Mutating a nanobody against a polyhydroxyalkanoic acid system protein

The target, a polyhydroxyalkanoic acid system protein from Betaproteobacteria: MSVITFQRKHGKSESDARAAAENMALQLKKEFDLEYVWDGEVMQFKRPGVSGELTLDKQNVILTIRLGLFLSALRPRIEREVHRFLDENFQA

The starting nanobody (VHH): QLQLVESGGGLVQAGGSMRLSCAASGSISGILMGWHRQAPGKQRELVAAIFFSLTYYDDSVKGRFTISRDNTKNTVYLQMNSLKVEDTAVYYCARIDPDSDEVIYWGQGTQVTVSS

In silico complex, binder last:
């Protein structure tokens, strides 16, 4: 099992950062069937094989991902995909 | 329980090709599916797996085997090219738990025999 944390400065207003997180979540739901729920400024997601949290503060998006054994074996590929999603939604 | 039925096995000459099919009794969307094989006297080994768009291949079959799925037909495929005598085995379709890598259920298996 692997736990990976990503952090980016987002340069957005609170509402724009939330919209970006929603867009990313919808992409992940479409591609990987990841359901999500918000608890304040924390988005939680979980499915068999992967879970995690995305936290928004005024300056940063912080994403923690926990991988089951199968995806842990593909960690470099998963890291590349996560960077791509963050770049697309939170401007690299 | 999701039932898994393999087909497409048989006798093939070395260097030949064969495609295996695994028909599932229900949806395979979002499910980690794999092909294992068991040669005589050996343990079952994972050959290939597919999870959404992600694929895994054992080093012994990379470049020769391709796993794919058709979610509308609830079917997983294994295309086997450039077959070798050492690929001779019973091939099993399986649903795998992506958290533990343990097989949840197996199909009944289909024999692949590669002759020299």
């Amino acid at each position: 099992m692997s736990v990976i944390t990503f952090q980016r400065k987002h340069g957005k207003s609170e509402s724009d950062a939330r919209a970006a997180a929603e867009n990313m979540a919808l992409q992940l739901k479409k591609e990987f069937d990841l359901e999500y729920v918000w608890d304040g400024e924390v988005m939680q997601f979980k499915r068999p094989g992967v879970s995690g949290e995305l936290t928004l503060d005024k300056q940063n998006v912080i994403l923690t991902i926990r991988l089951g054994l199968f995806l842990s074996a593909l960690r470099p590929r998963i890291e590349r995909e996560v960077h791509r999603f963050l770049d697309e939604n939170f401007q690299a | 329980q999701l039932q898994l039925v393999e087909s497409g096995g048989g006798l093939v000459q070395a260097g030949g090709s064969m495609r295996l099919s695994c028909a599932a009794s229900g949806s395979i969307s979002g499910i980690l599916m794999g092909w294992h094989r068991q040669a005589p006297g050996k343990q079952r080994e994972l050959v290939a797996a597919i999870f959404f768009s992600l694929t895994y291949y054992d080093d012994s079959v990379k470049g020769r085997f391709t796993i794919s799925r058709d979610n509308t037909k609830n079917t997983v495929y294994l295309q086997m090219n450039s077959l070798k005598v050492e690929d001779t085995a019973v091939y099993y379709c399986a649903r795998i738990d992506p958290d533990s890598d343990e097989v949840i259920y197996w199909g009944q298996g289909t024999q692949v025999t590669v002759s020299s």

The site combines hydrophobic target residues in helices (F32, L69, F70, L71, L74, I78), a strand and loop running through R47, P48 and G49, and charged neighbors (E31, D33, R77, E81, R84). All three binding loops of the nanobody, CDR1 to CDR3, reach it. Numbering is sequential along each chain, with no antibody scheme, and mutations are always in the binder. All structures and outcomes here are computed, not measured. Each candidate is compared with the current lead, initially the starting nanobody.

1. Q: What does L32I in CDR1 do? A: It is predicted to bind much worse. Isoleucine still touches target F70, as leucine does, but binder P98 and D101 lose hydrogen bonds to the backbone of target L69 and F70, respectively. Branching nearer the backbone may nudge CDR3 out of place.

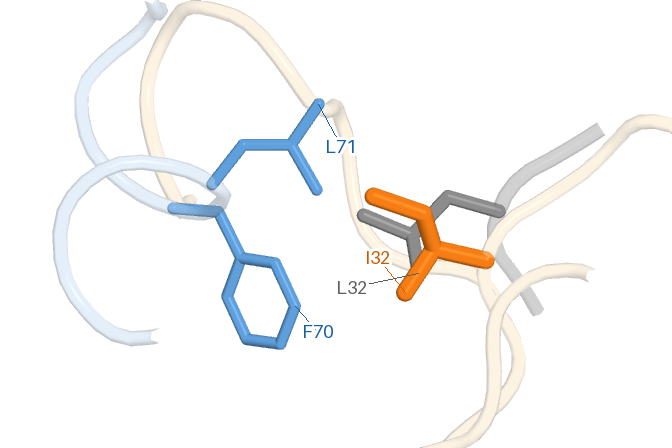
L32I, with the old side chain gray, the new one orange, and target F70 and L71 blue. These views use one predicted model apiece and draw its polar contacts as dashes; only those that persist from model to model count as bonds in the text.

2. Q: How does P98Q in CDR3 fare? A: Predicted affinity is far lower. Proline rests against target P48 and G49 and forms backbone hydrogen bonds with target L69 and F70. With glutamine, the complex cannot be modelled reliably, suggesting that the rigid ring shapes this loop.

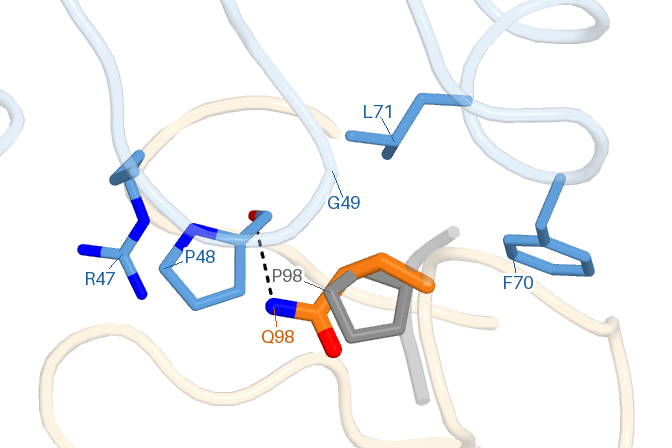
P98Q beside target P48, G49 and F70.

3. Q: What follows from F52Y in CDR2? A: It is expected to hurt badly. Phenylalanine lies against target F32, D33 and R47, whereas the tyrosine candidate has no dependable placement. There may be no room for the added hydroxyl.

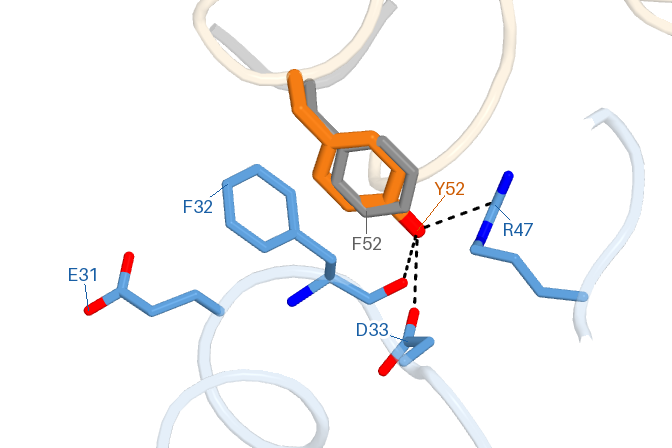
F52Y near target F32, D33 and R47.

4. Q: What about G30E/P98L, in CDR1 and CDR3? A: The pair is predicted to bind much worse. In the current lead, binder G30 makes a backbone hydrogen bond to target R47, and the proline meets target P48 and G49. The new complex is too uncertain to interpret, and neither mutation can be blamed alone.

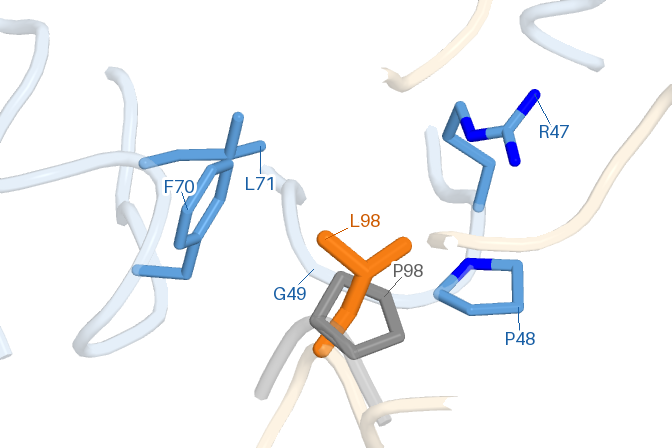
P98L beside target P48, G49 and F70.

5. Q: How does F51L/S53R in CDR2 compare? A: Predicted affinity is higher, and this becomes the current lead. Leucine keeps phenylalanine's contact with target F70 but gives up target R47 and L71. Serine only grazes target F32, while arginine lies against it and forms salt bridges with target E31 and E81, despite the nearby positive charge of target R84. Either mutation, or both, could supply the gain.

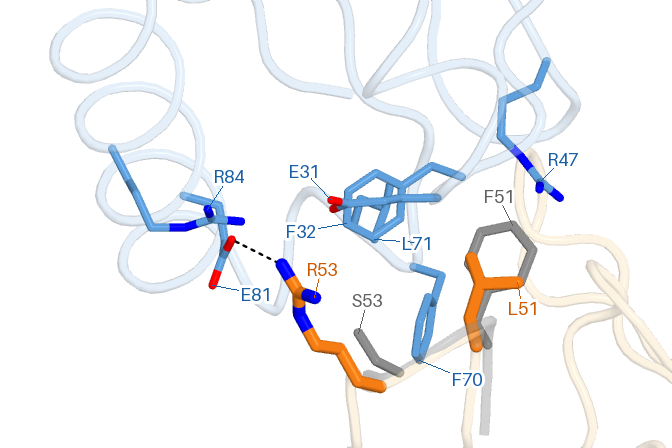
F51L/S53R with target E31, F32, F70, E81 and R84.

6. Q: What does L51Y in CDR2 do? A: Predicted affinity is about the same, so leucine stays. Tyrosine keeps the contact with target F70 and adds a hydrogen bond to the backbone of target P48, while binder F52 gains contact with target D33. The cost of burying a polar group may offset these additions.

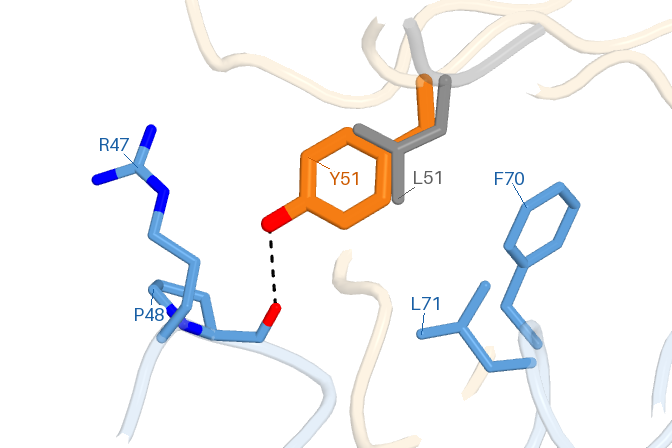
L51Y near target P48 and F70.

7. Q: How does R53N in CDR2 fare? A: It is expected to make little difference, and arginine stays. Asparagine merely brushes target R77, losing the contact with target F32 and the salt bridges to target E31 and E81. Those bridges may be worth little overall, perhaps because target R84 also repels arginine.

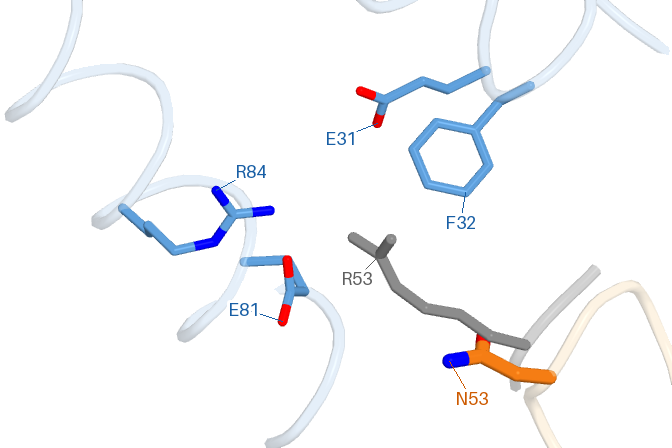
R53N among target E31, F32, E81 and R84.

8. Q: What follows from G30K in CDR1? A: It is expected to help, and it joins the current lead. The backbone hydrogen bond to target R47 remains, and lysine now lies against target D33 and forms a salt bridge with it. Reaching an acid that glycine cannot plausibly explains the gain.

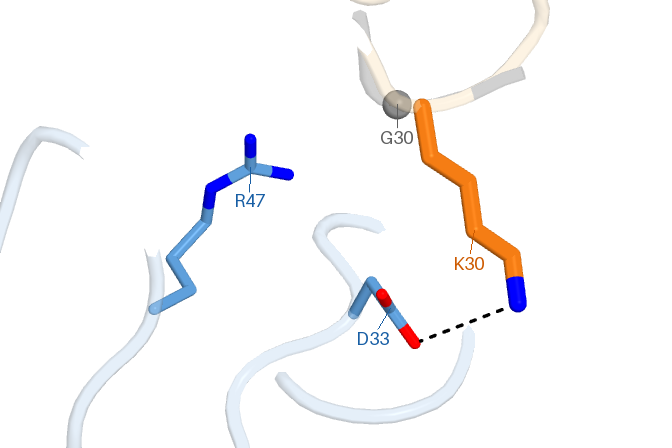
G30K beside target D33 and R47.

9. Q: What about L54F in CDR2? A: This candidate is predicted to bind better and becomes the current lead. Leucine touches target R77, whereas phenylalanine settles against target F32, I78 and E81. The larger ring probably fills this partly hydrophobic patch more completely.

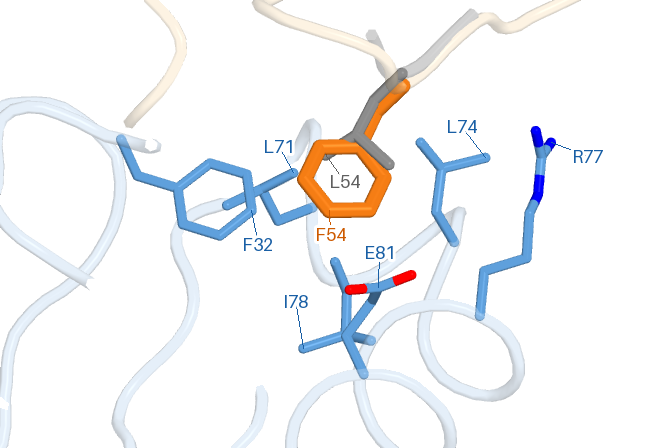
L54F among target F32, R77, I78 and E81.

10. Q: How does P98Y in CDR3 compare? A: Predicted affinity is much lower. Proline's fit against target P48 and G49 gives way to an unreliable model. As with glutamine, the loop may lose the shape that aligns its backbone with target L69 and F70.

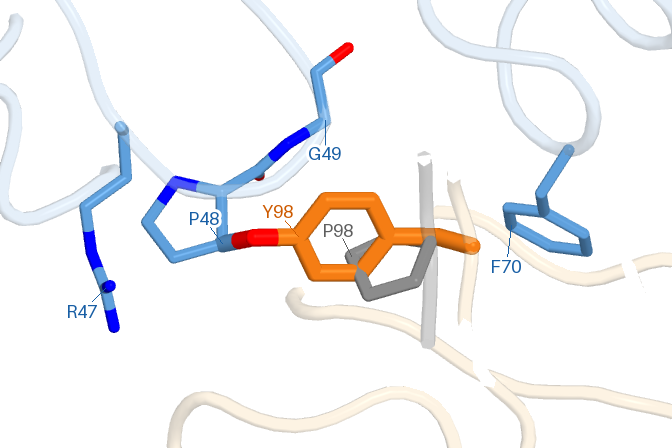
P98Y near target P48, G49 and F70.

11. Q: What does L32D in CDR1 do? A: It is expected to hurt greatly. Leucine sits against target F70, and no convincing complex emerges with aspartate. Burying a negative charge beside that hydrophobic ring is probably costly.

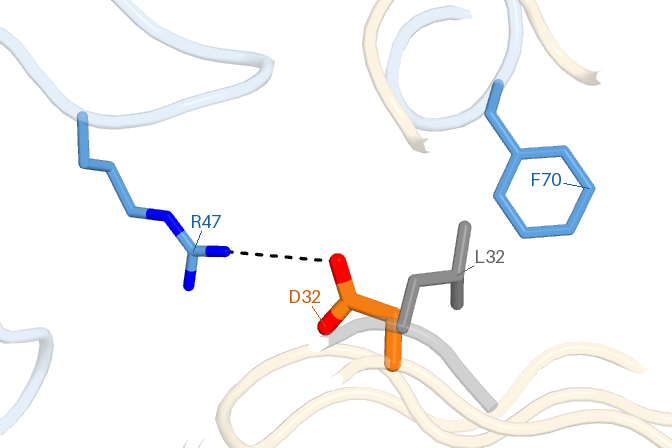
L32D beside target R47 and F70.

12. Q: How does Y56W in CDR2 fare? A: It is predicted to bind about equally well, so tyrosine stays. Both rings touch target F70, and tryptophan also reaches target L74. The position seems to accept a larger aromatic without profiting from it.

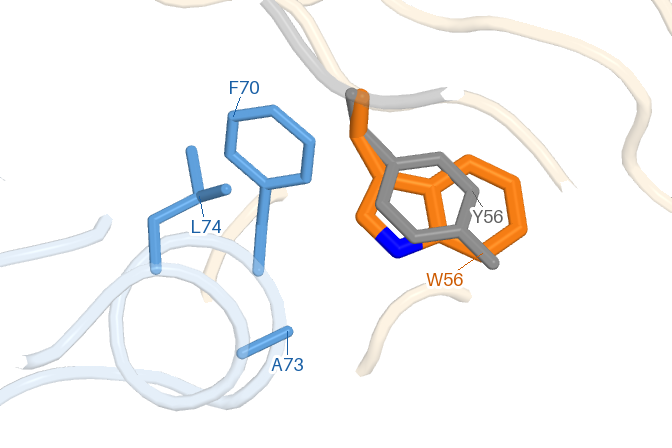
Y56W with target F70, A73 and L74.

13. Q: What about K30Y/L32T in CDR1? A: Predicted affinity is far lower. Tyrosine keeps the contact with target D33 and the backbone bond to target R47, but loses the salt bridge. Threonine still touches target F70, though binder Y56 no longer does. Lost charge pairing and disturbed packing could both contribute.

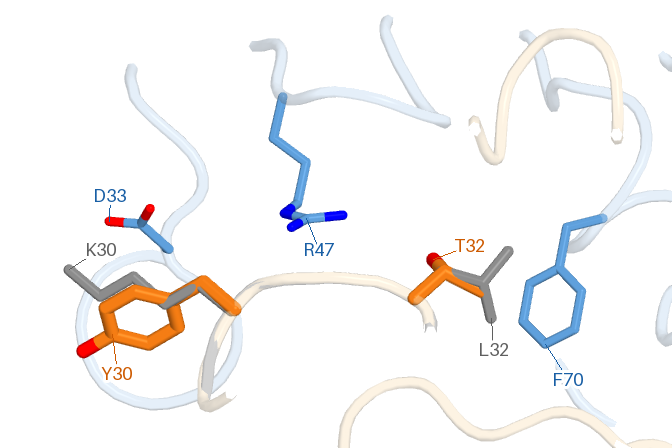
K30Y/L32T near target D33, R47 and F70.

14. Q: What follows from F52W in CDR2? A: It is predicted to bind much worse. Both residues lie against target F32 and R47, so the contacts do not explain the drop. Together with F52Y, it suggests little tolerance for a ring larger or more polar than phenylalanine's.

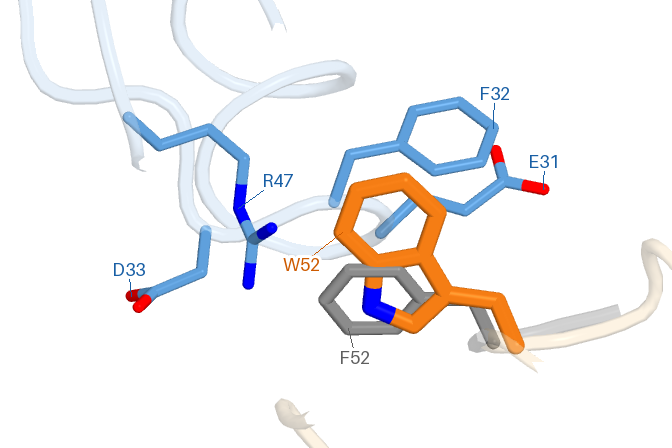
F52W beside target F32, D33 and R47.

15. Q: What does K30E in CDR1 do? A: The charge reversal is expected to hurt severely. Glutamate forms a salt bridge with target R47, but loses lysine's bridge to target D33 and backbone bond to target R47. Binder L51 gains contact with target L71, and binder R53 engages target E31 further. However, binder F52 leaves target F32, and binder R53 and F54 lose target E81. Repulsion from target D33 may drive this rearrangement.

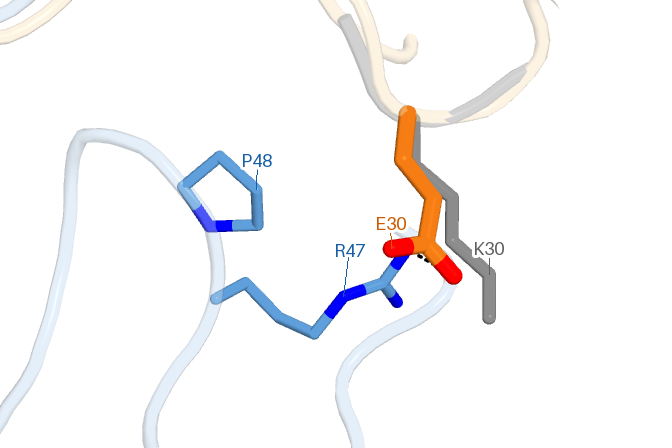
K30E with target R47 and P48, the old binder laid onto the new pose.

16. Q: How does R53T/D101L, in CDR2 and CDR3, compare? A: Predicted affinity is essentially unchanged, and the current lead stands. Threonine trades arginine's salt bridges and packing for a hydrogen bond to target R77. Leucine still touches target L69 and F70 but loses aspartate's bond to the latter's backbone. Binder F54 gains target F70 and L71, while binder A49 loses target F70. These gains and losses may cancel.

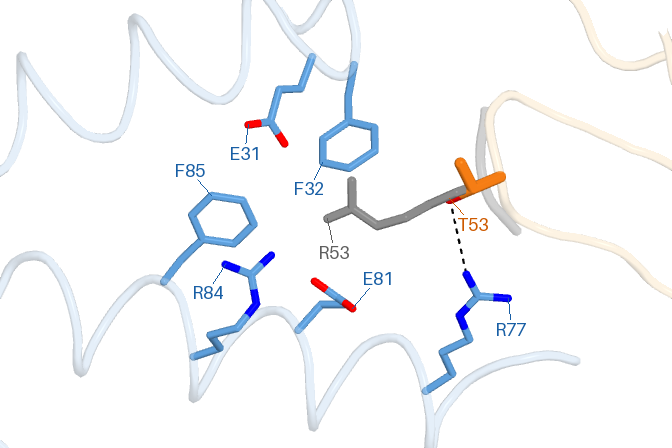
R53T among target E31, F32, R77 and E81.

17. Q: What about L51G in CDR2? A: It is predicted to bind far worse. Glycine removes the side chain that touches target F70, and the binder can no longer be placed reliably. A cavity or a more flexible loop could be responsible.

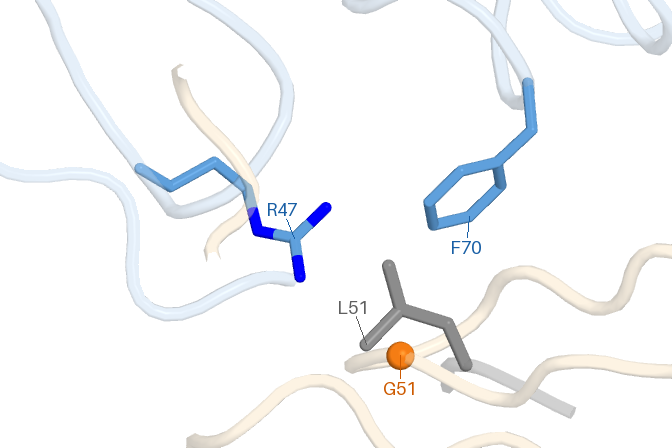
L51G near target R47 and F70.

The best design carries G30K/F51L/S53R/L54F and is predicted to bind far better than the start, with a confidently modelled interface: QLQLVESGGGLVQAGGSMRLSCAASGSISKILMGWHRQAPGKQRELVAAILFRFTYYDDSVKGRFTISRDNTKNTVYLQMNSLKVEDTAVYYCARIDPDSDEVIYWGQGTQVTVSS

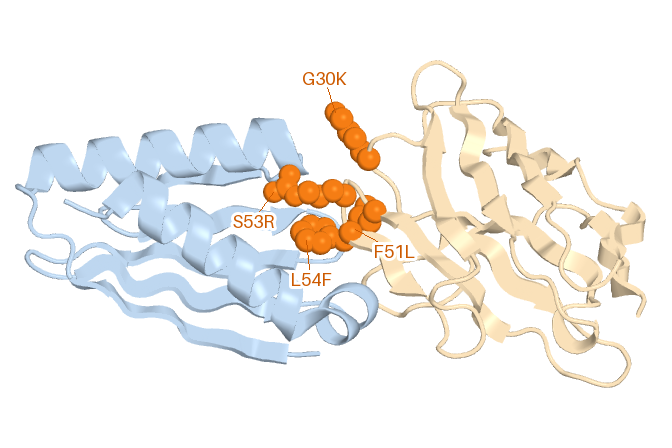
The whole final complex, with the target pale blue, the binder pale orange and the side chains of G30K/F51L/S53R/L54F as orange spheres.

What does this target want from a binder? The predictions favor a largely hydrophobic cradle for target F70, built from binder L32, A49, L51 and Y56. Beside it, binder P98, D99 and D101 hydrogen-bond to the target backbone at G49, L69 and F70. They also favor phenylalanine at binder positions 52 and 54, against target F32, and a positive lysine at position 30, facing target D33.

There is some predicted freedom in the binder: position 51 accepts tyrosine, 56 accepts tryptophan, and 53 accepts asparagine, or threonine when paired with D101L. Extra contacts alone do not ensure higher predicted affinity. The predictions argue against replacing binder P98, reshaping or charging L32, enlarging F52, removing the side chain at 51, or placing an acid at 30.